Reading a nanobody interface on a DUF3168 domain protein, mutation by mutation

The surface covered here is a mixed patch of the target, a DUF3168 domain-containing protein from Rhodobacterales. Strand edges, loops and helix ends meet on it, offering small nonpolar residues, exposed backbone and a few polar or charged side chains. The binder is a nanobody, which reaches the patch mainly with its three variable loops, CDR1, CDR2 and CDR3. Every structure and every binding effect described here is computed; none has been measured at the bench.

Target sequence: MIAEVITRLDAQVSDLAGRVQGAADFAELMRRNQLPQVTPAAHVLGLGMTGGAGESATGFYTQIFDQVIGVVLTVRSHSATGVSVLDDTETLIMDVIRAVVGWGPNDEIGVFRLLRGNLVSMQAGTLVYQLDFSITDQLRVTP
Starting nanobody: QVQLVESGGGLVQPGRSLRLSCAASGYDISKSRMAWYRQAPGKQRELVASISYVGTTYYADSVKGRFTISRDNGKNTVYLQMNSLKPEDTAVYYCNVYGLDYWGQGTQVTVSS

Modelled complex:
Amino acid sequence: MIAEVITRLDAQVSDLAGRVQGAADFAELMRRNQLPQVTPAAHVLGLGMTGGAGESATGFYTQIFDQVIGVVLTVRSHSATGVSVLDDTETLIMDVIRAVVGWGPNDEIGVFRLLRGNLVSMQAGTLVYQLDFSITDQLRVTP
Amino acid sequence: QVQLVESGGGLVQPGRSLRLSCAASGYDISKSRMAWYRQAPGKQRELVASISYVGTTYYADSVKGRFTISRDNGKNTVYLQMNSLKPEDTAVYYCNVYGLDYWGQGTQVTVSS
């Protein structure tokens, strides 16, 4: 799931080509109490799962569940005003949304939908924005 | 302590090939995007290639089709295969954990008759 989203963003969002990173890269920045050295930056995170309806059938059990993926965007403005950081970021946000929404990593799972977009931080010319996407999948197990 | 050590640079004639290696210690590169940068005298450092931990690659336009980035996570090492070298490729080449302040010391590549 994460790997497929990284690949998708690397290929589909020109401003992020060659720049998309994962959870380990993000954790290392957090451990060092640092922001990304290069912007725009994108980090793809697994945010969790939510279990849904389950059914027992002869010889197996099935349950639907949602997976939530976060895309954390960091944008640094070179302008003297914070207004240009917001404008630059809006274009990037929409490019990421268009790359992920309605796409799925394979034909047997659903497609991603946008759950939310939140401004996480805006200080000193650096903006951090998080986009959450959800996709519904199914577990099938044999007792 | 994180250390990135580049090797494989040297003096070669135009049209020849070199393979650069970057051995990492003190940091597990298996889940990180890795990059090669270069800096020619009097110029700013530029991104040459990067490779995500899932294997997707990026190349600067000036090196596409000639350079190949690869990784061997078992050896904690990243490579840059440089084919069809041109005088314009003359630079110090640096290994980097992309987006982080972990850099090697660099290896000189000189392409000259």
């Amino acid at each position: 799931m994460i790997a497929e989203v990284i690949t998708r963003l690397d290929a589909q969002v020109s401003d992020l080509a060659g720049r998309v990173q994962g959870a380990a890269d993000f954790a290392e920045l957090m451990r060092r109490n640092q922001l990304p050295q290069v912007t725009p930056a994108a980090h793809v995170l697994g945010l969790g799962m939510t279990g849904g309806a389950g059914e027992s059938a002869t010889g197996f059990y099935t349950q639907i569940f949602d997976q939530v993926i976060g895309v954390v965007l960091t944008v640094r403005s070179h302008s003297a005003t914070g207004v240009s950081v917001l404008d630059d970021t809006e274009t990037l946000i929409m490019d990421v949304i268009r790359a992920v929404v309605g796409w799925g990593p394979n034909d047997e799972i659903g497609v991603f939908r946008l759950l939310r977009g939140n401004l996480v931080s805006m200080q000193a010319g650096t903006l951090v924005y998080q986009l959450d996407f959800s996709i519904t999948d199914q577990l099938r197990v044999t007792p | 302590q994180v250390q990135l050590v580049e090797s494989g640079g040297g003096l070669v004639q135009p049209g020849r090939s070199l393979r650069l290696s970057c051995a990492a210690s003190g940091y597990d590169i298996s889940k990180s995007r890795m990059a090669w940068y270069r800096q020619a005298p009097g110029k700013q450092r530029e991104l040459v290639a990067s490779i995500s931990y899932v294997g997707t690659t990026y190349y600067a336009d000036s090196v596409k089709g000639r350079f190949t980035i690869s990784r061997d996570n078992g050896k904690n090492t990243v490579y840059l295969q440089m084919n069809s070298l041109k005088p314009e490729d003359t630079a110090v080449y640096y290994c980097n954990v992309y987006g982080l302040d972990y850099w090697g010391q660099g290896t000189q590549v000189t392409v000259s008759s």

Residues are numbered sequentially along each chain. In the starting design, the binder's Arg33 in CDR1 forms a salt bridge with the target's Asp10, and its side chain hydrogen-bonds to the backbone of Gly18 and Val20. Ser50 in CDR2 also bonds to the Gly18 backbone. In CDR3, Tyr98 lies against the target's Arg19, Gln21 and Val38. This design is the first parent.

The first mutant changes two CDR2 residues: tyrosine 53 to leucine and tyrosine 58 to valine. In the parent, Tyr53 rests on the target's Ile6, and Tyr58 on Ala17 and Gly18. The predicted effect is strongly negative, and the parent stays. The model finds no reliable placement for this mutant, so there are no new contacts to read. Both mutations trade a large aromatic ring for a smaller side chain, which may cost contact area, but the pair cannot be separated.

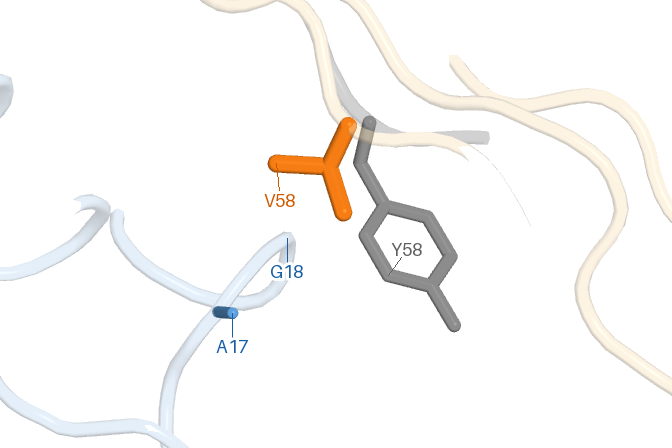
Close-up of tyrosine 58 to valine near the target's Ala17 and Gly18, with the old side chain gray, the new one orange and the target blue. The close-ups each come from a single predicted structure, whose polar contacts are dashed; some don't hold up in repeat predictions, and the text doesn't count them.

The next mutant combines tyrosine 58 to valine with two CDR3 mutations, tyrosine 98 to phenylalanine and glycine 99 to aspartate. Besides its side-chain contacts, the parent's Tyr98 makes a backbone hydrogen bond to the target's Gln21, while Gly99 pairs backbone to backbone with Gln37. Here predicted affinity rises, and all three mutations pass into the new parent. The pose shifts: Phe98 now meets Arg19, Gln21, Pro36 and Ala41, Val58 touches Asp10, Ala17 and Gly18, and Asp99 has only light contacts. The binder's Tyr37 gains contact with Val38, while Tyr27 and Ser32 lose theirs with Glu28 and Asp25. Phenylalanine, lacking a hydroxyl, probably suits the nonpolar Pro36 and Ala41, though the gain belongs to the trio.

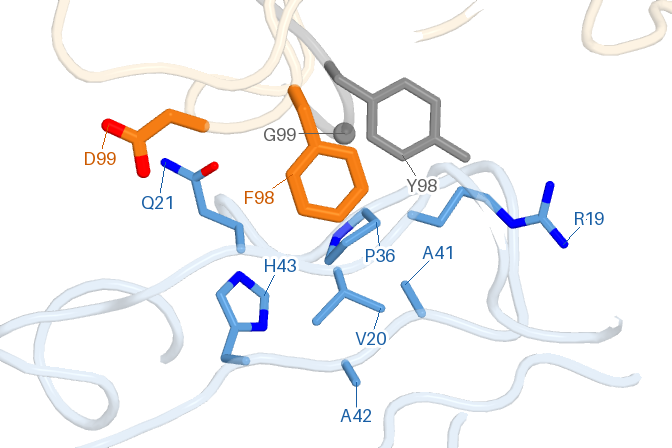
Close-up of tyrosine 98 to phenylalanine and glycine 99 to aspartate, with the target's Arg19, Val20, Gln21, Pro36, Ala41, Ala42 and His43.

Three CDR2 mutations follow: serine 50 to tyrosine, threonine 56 to tyrosine and valine 58 to glycine. Ser50 touches the target's Gly18 and bonds to its backbone, Thr56 lightly brushes Thr7, and Val58 contacts Asp10, Ala17 and Gly18. Predicted affinity falls steeply, so the parent is kept. No dependable pose emerges. A likely contributor is size: tyrosine is far bulkier than the serine it replaces beside Gly18, while glycine 58 has no side chain to offer.

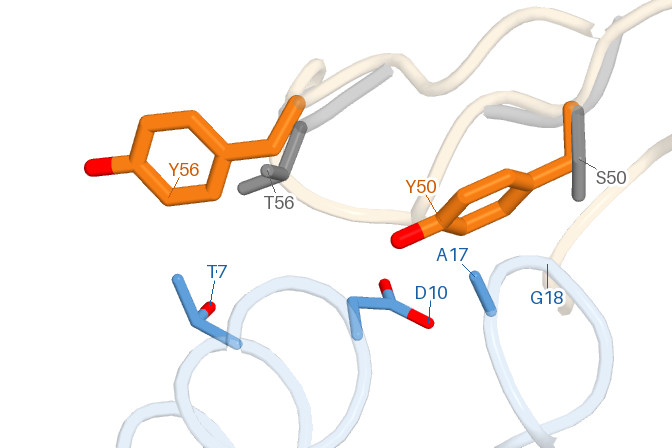
Close-up of serine 50 to tyrosine and threonine 56 to tyrosine, the mutant laid onto the parent's pose, with the target's Thr7, Asp10, Ala17 and Gly18.

Another mutant joins serine 32 to aspartate in CDR1, serine 50 to glycine in CDR2 and aspartate 99 to glutamate in CDR3. Ser32 and Asp99 have only light contacts, both including the target's Gln21; Ser50 holds the Gly18 backbone. The predicted effect is again strongly negative, and the parent remains. The complex cannot be placed with confidence. Glycine 50 cannot replace serine's side-chain hydrogen bond, which may account for part of the loss.

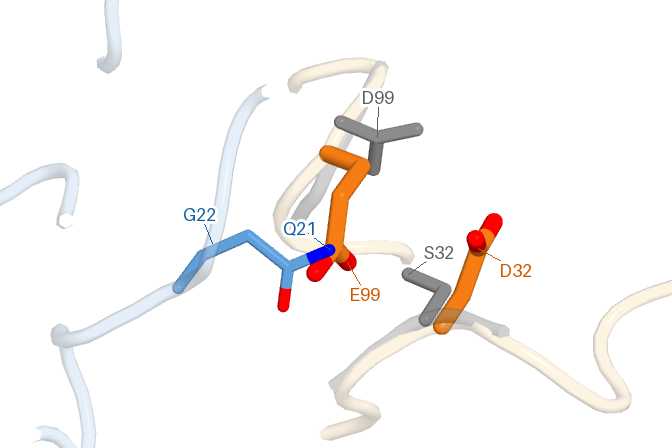
Close-up of aspartate 99 to glutamate and serine 32 to aspartate, the mutant laid onto the parent's pose, with the target's Gln21 and Gly22.

Now come tyrosine 53 to threonine in CDR2, with leucine 100 to phenylalanine and aspartate 101 to glutamate in CDR3. Tyr53 rests on the target's Ile6 and Leu100 grazes Gln34. Asp101 lies against Pro36 and Gln37, and its side chain hydrogen-bonds to both the backbone and the side chain of Gln37. Predicted affinity falls plainly, though less than in the earlier failures, and the parent stays. Thr53 finds no lasting contact, Phe100 still only grazes Gln34, and Glu101 keeps Gln37 but loses both hydrogen bonds. New bonds from Ser32 and Asp99 to Gln21, and from Asp99 to His43, do not compensate. The extra length of glutamate may upset the Gln37 interaction even though the charge is unchanged.

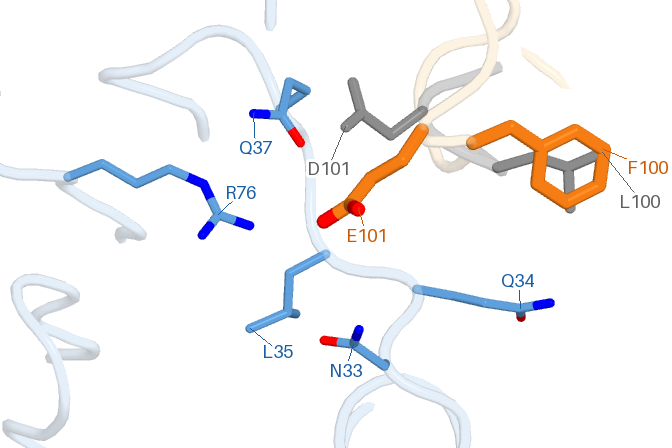
Close-up of aspartate 101 to glutamate and leucine 100 to phenylalanine, the old binder laid onto the new pose, with the target's Asn33, Gln34, Leu35, Gln37 and Arg76.

In CDR3, phenylalanine 98 to tyrosine is paired with aspartate 99 to serine. Phe98 covers the target's Arg19, Gln21, Pro36 and Ala41, while Asp99 touches the surface lightly. The predicted effect is strongly negative and neither mutation is kept. The model gives no trustworthy pose. The added hydroxyl may be unwelcome beside Pro36 and Ala41, but serine 99 changes at the same time.

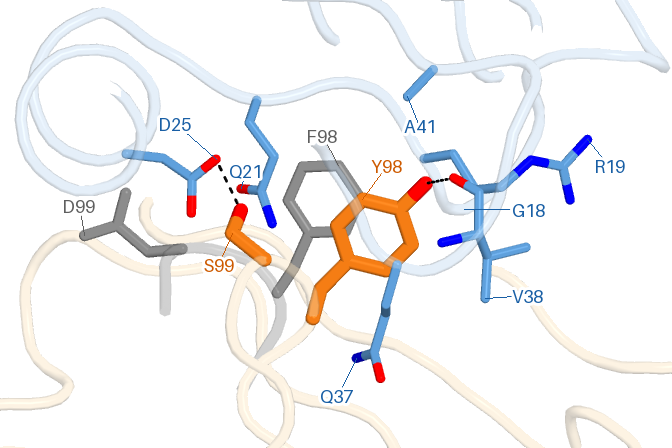
Close-up of phenylalanine 98 to tyrosine and aspartate 99 to serine, with the target's Gly18, Arg19, Gln21, Asp25, Gln37, Val38 and Ala41.

The following mutant again takes aspartate 99 to serine, now with leucine 100 to glycine. Both parent residues have only slight contacts, Asp99 with the target's Gln21, Leu29 and Gln34, and Leu100 with Gln34. Predicted affinity rises, and serine 99 and glycine 100 join the new parent. Their own contacts remain slight; the clearer gain is a hydrogen bond from the binder's Tyr102 to Gln34. Glycine's small size may let the loop settle differently. Since serine 99 is accepted here, tyrosine 98 looks the likelier problem in the previous mutant.

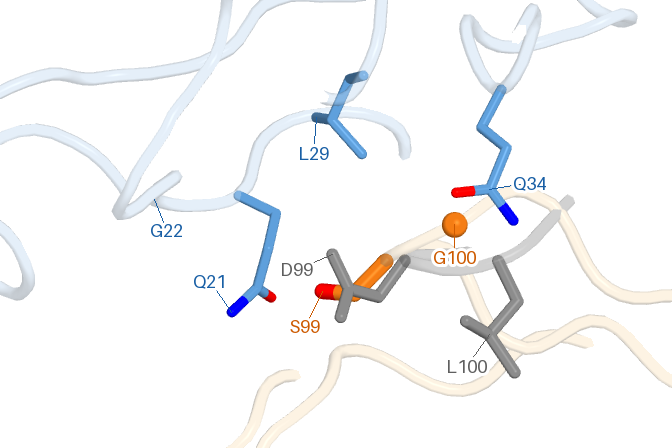
Close-up of aspartate 99 to serine and leucine 100 to glycine, with the target's Gln21, Gly22, Leu29 and Gln34.

One mutation is then placed in each loop: arginine 33 to histidine, serine 50 to threonine and phenylalanine 98 to tyrosine. Arg33 pairs with the target's Asp10, touches Gly18, bonds through its side chain to the Val20 backbone and through its own backbone to Gln21. Ser50 holds Gly18, and Phe98 now also reaches Val20 and His43. The predicted effect is strongly negative; the parent stands. With no reliable pose, the cause is uncertain, but histidine is shorter than arginine and often uncharged, so it is a poorer partner for Asp10.

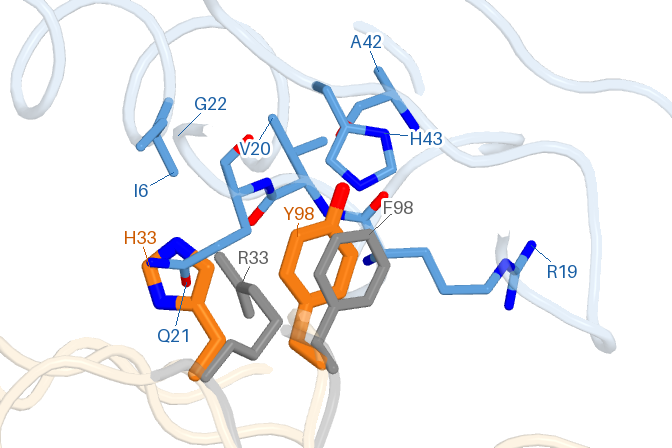
Close-up of phenylalanine 98 to tyrosine and arginine 33 to histidine, the mutant laid onto the parent's pose, with the target's Ile6, Arg19, Val20, Gln21, Gly22, Ala42 and His43.

Tyrosine 53 to asparagine in CDR2 is tested with aspartate 101 to proline in CDR3. Tyr53 touches the target's Ile6 and Gln21; Asp101 contacts Leu35, Pro36 and Gln37 and keeps its two hydrogen bonds to Gln37. Predicted affinity falls sharply, leaving the parent unchanged. Asn53 makes no lasting contact and Pro101 touches only Gln37. The binder's Trp103 gains a hydrogen bond to Gln37, but Tyr102 loses its bond to Gln34. Proline's side chain cannot hydrogen-bond as aspartate's does, a probable part of the cost.

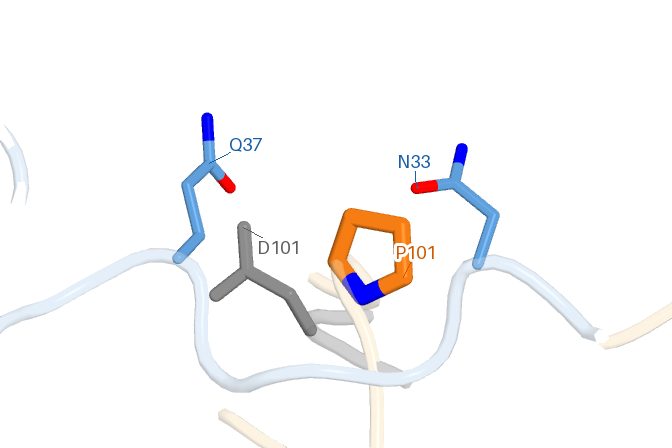
Close-up of aspartate 101 to proline, the old binder laid onto the new pose, with the target's Asn33 and Gln37.

Three CDR3 mutations come together: phenylalanine 98 to leucine, glycine 100 to histidine and tyrosine 102 to glutamine. Phe98 spans the target's Arg19, Val20, Gln21, Pro36, Ala41 and His43, Gly100 grazes Leu29 and Gln34, and Tyr102 bonds to Gln34. The predicted effect is strongly negative, and the parent is retained. No firm pose is available. Leucine is nonpolar but lacks an aromatic ring, which may matter on this broad contact.

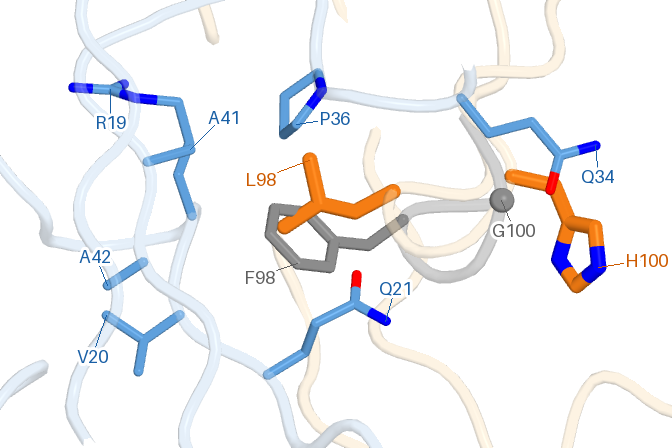
Close-up of phenylalanine 98 to leucine and glycine 100 to histidine, with the target's Arg19, Val20, Gln21, Gln34, Pro36, Ala41 and Ala42.

The same three positions change again, with phenylalanine 98 to histidine, glycine 100 to valine and tyrosine 102 to histidine. The parent contacts are those just described. Predicted affinity again drops heavily, and nothing is carried forward. The pose is unresolved. Histidine 98 is aromatic but more polar than phenylalanine, so it may fit the nonpolar part of the patch less well.

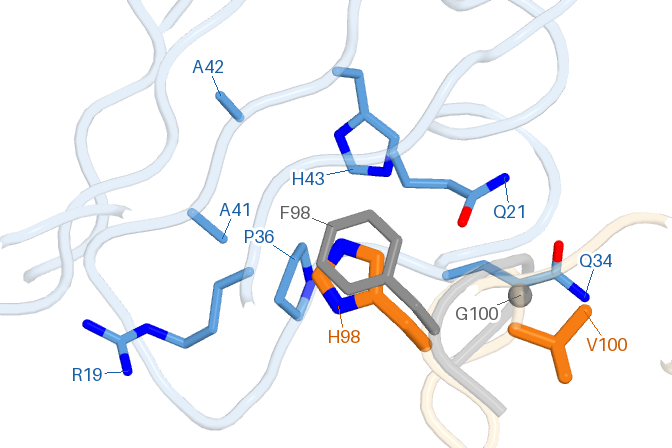
Close-up of phenylalanine 98 to histidine and glycine 100 to valine, with the target's Arg19, Gln21, Gln34, Pro36, Ala41, Ala42 and His43.

A further mutant takes tyrosine 53 to leucine and valine 58 to leucine in CDR2, and serine 99 to aspartate in CDR3. Tyr53 touches the target's Ile6 and Gln21, Val58 meets Asp10, Ala17 and Gly18, and Ser99 grazes Gln21. The predicted effect is positive, and all three mutations enter the new parent. Leu53 keeps Gln21 but not Ile6, Leu58 keeps Asp10 and Ala17, and Asp99 lightly reaches Gln21 and Leu29. Ser50 loses its packing against Gly18. These contacts do not explain the gain. Leucine 53 also appeared in the first mutant, so its value seems to depend on its surroundings.

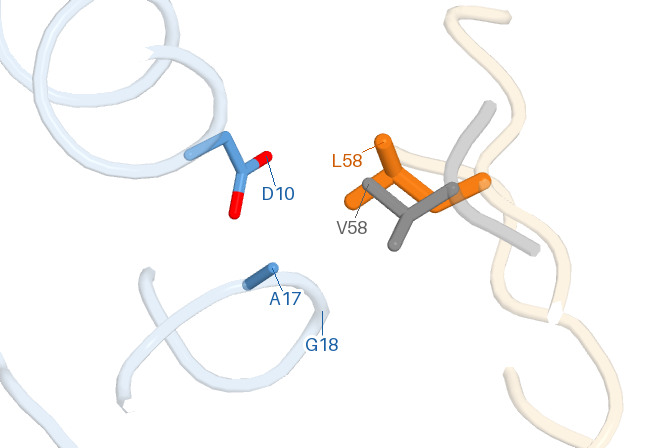
Close-up of valine 58 to leucine, with the target's Asp10, Ala17 and Gly18.

Serine 32 to alanine, phenylalanine 98 to leucine and aspartate 99 to valine are next. Ser32 hydrogen-bonds to the target's Gln21, Phe98 covers Arg19, Gln21, Pro36, Ala41 and His43, and Asp99 has only light contacts. Predicted affinity falls sharply, and the parent holds. Ala32 merely grazes Gln21. Leu98 gains Val20 but loses Ala41 and His43, while Val99 sits more fully on Gln21 and Leu29. Arg33 gains contact with Gln21 as Leu53 loses it. Alanine cannot make serine's side-chain hydrogen bond, and leucine covers less of the patch, so either could contribute.

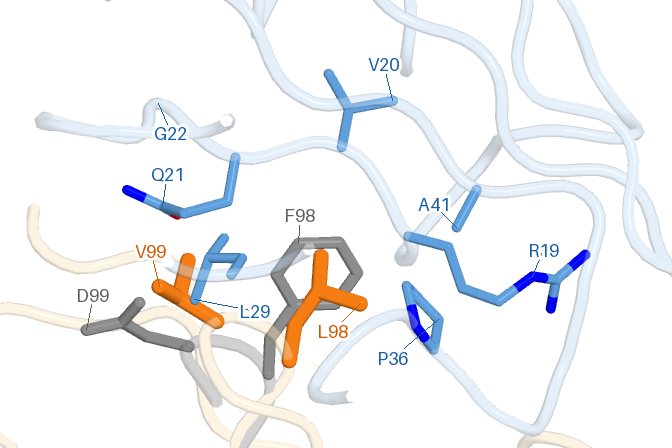
Close-up of phenylalanine 98 to leucine and aspartate 99 to valine, with the target's Arg19, Val20, Gln21, Gly22, Leu29, Pro36 and Ala41.

Arginine 33 to threonine is combined with leucine 53 to tyrosine. Arg33 has its salt bridge to the target's Asp10 and bonds to Val20 and Gln21; Leu53 touches Gln21. The predicted effect is strongly negative, so both mutations are dropped. The model cannot settle the pose. Threonine has no charge to pair with Asp10, and since earlier parents carried tyrosine 53, the loss of arginine is the likelier source of trouble.

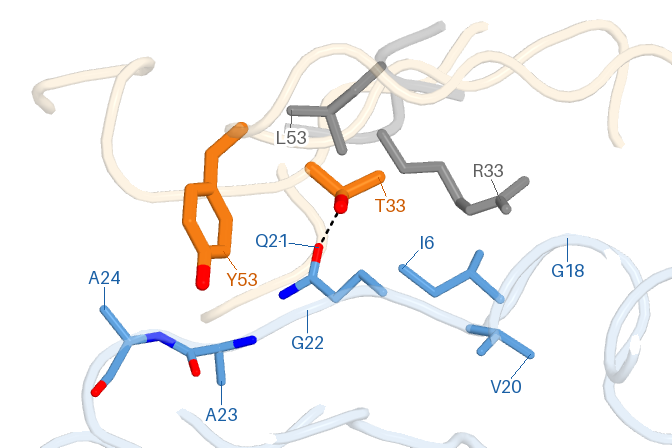
Close-up of arginine 33 to threonine and leucine 53 to tyrosine, with the target's Ile6, Gly18, Val20, Gln21, Gly22, Ala23 and Ala24.

Next are leucine 53 to methionine, aspartate 99 to arginine and tyrosine 102 to isoleucine. Leu53 lies on the target's Gln21, Asp99 grazes Gln21 and Leu29, and Tyr102 bonds to Gln34. Predicted affinity falls steeply, and the parent persists. No settled pose shows which mutation matters most. Isoleucine's side chain cannot hydrogen-bond, so losing the Gln34 link is one plausible cost.

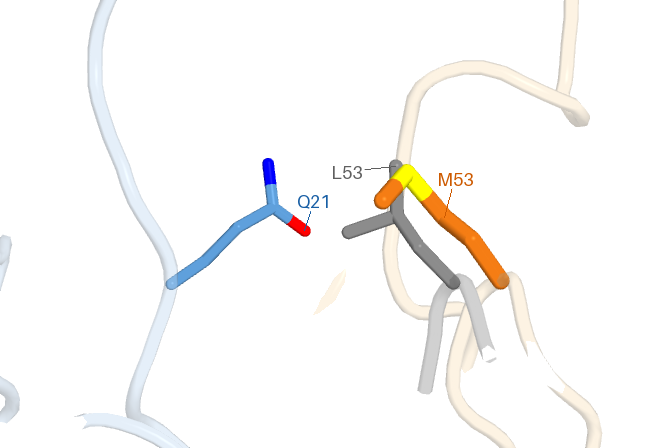
Close-up of leucine 53 to methionine, the mutant laid onto the parent's pose, with the target's Gln21.

Arginine 33 to threonine returns, now with leucine 53 to asparagine and aspartate 99 to phenylalanine. The parent contacts at all three positions are as before: the Asp10 salt bridge and its neighboring bonds, the Gln21 packing, and the light touch at residue 99. The predicted effect is strongly negative, and the parent is unchanged. The pose is again unreliable. Loss of the positive charge facing Asp10 is a consistent suspect, though not an isolated one.

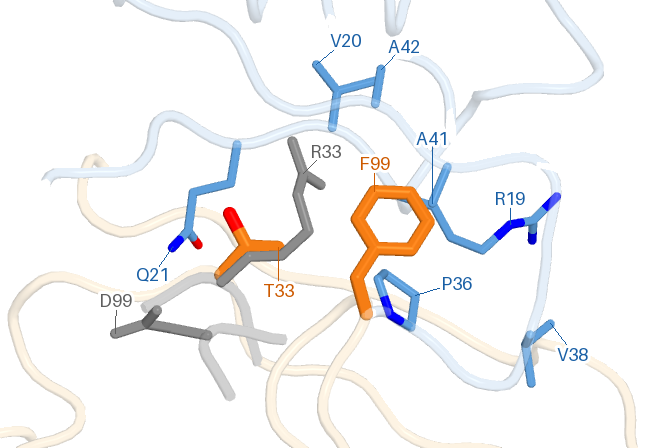
Close-up of aspartate 99 to phenylalanine and arginine 33 to threonine, the mutant laid onto the parent's pose, with the target's Arg19, Val20, Gln21, Pro36, Val38, Ala41 and Ala42.

Lysine 31 to threonine in CDR1 is joined by phenylalanine 98 to lysine and glycine 100 to serine in CDR3. Lys31 grazes the target's Gln21, Phe98 covers its usual patch, and Gly100 makes a backbone hydrogen bond to Gln34. Predicted affinity falls sharply, and the parent is kept. No convincing pose results. Lysine puts a positive charge where phenylalanine met Pro36 and Ala41, and near the target's own Arg19, a probable mismatch.

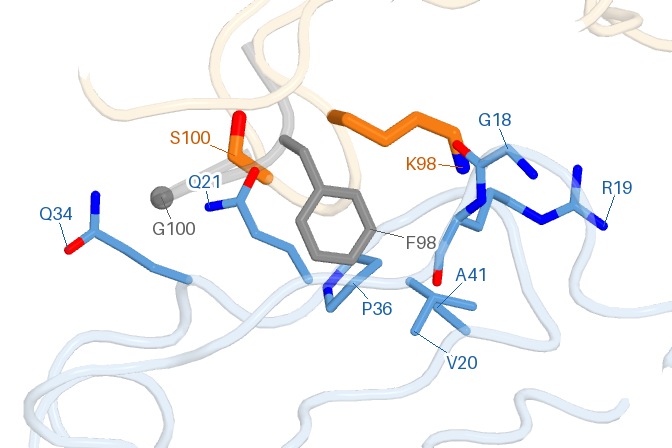
Close-up of phenylalanine 98 to lysine and glycine 100 to serine, the mutant laid onto the parent's pose, with the target's Gly18, Arg19, Val20, Gln21, Gln34, Pro36 and Ala41.

The best design overall is therefore the parent carrying leucine 53, leucine 58, phenylalanine 98, aspartate 99 and glycine 100. Its predicted affinity is far above that of the starting nanobody.

Final nanobody: QVQLVESGGGLVQPGRSLRLSCAASGYDISKSRMAWYRQAPGKQRELVASISLVGTTLYADSVKGRFTISRDNGKNTVYLQMNSLKPEDTAVYYCNVFDGDYWGQGTQVTVSS

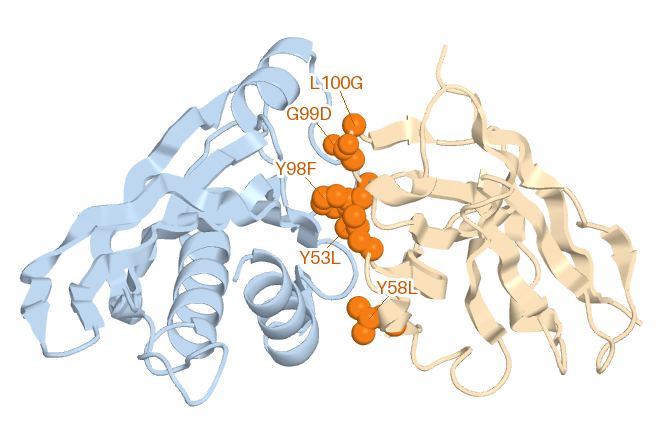
The whole final complex, target pale blue and binder pale orange, with side chains that differ from the start shown as orange spheres.

What does this target want from a binder? The predictions favor a positively charged arginine at 33, facing the target's Asp10; histidine and threonine there appear only in mutants that fall sharply. They favor phenylalanine at 98, over Arg19, Gln21, Pro36 and Ala41. Tyrosine, leucine, histidine and lysine all accompany large losses once phenylalanine is in place, so polar, charged or non-aromatic replacements are best avoided. Aspartate at 101 suits Gln37, and neither glutamate nor proline keeps its hydrogen bonds. Tyrosine at 102 is favored for its link to Gln34, and a small serine at 50, beside Gly18, is safer than glycine, threonine or tyrosine.

Other positions are more forgiving. Residue 58 accepts valine or leucine, but glycine appears only in a failed mutant. Residue 53 works as tyrosine or leucine, while threonine, asparagine and methionine all occur in losing combinations. Residue 99 accepts aspartate or serine despite slight contacts, and glycine at 100 is favored over the bulkier side chains tried. Nearly all these mutations were made in company, so each preference is a guide to what to keep and test singly, not a proven rule.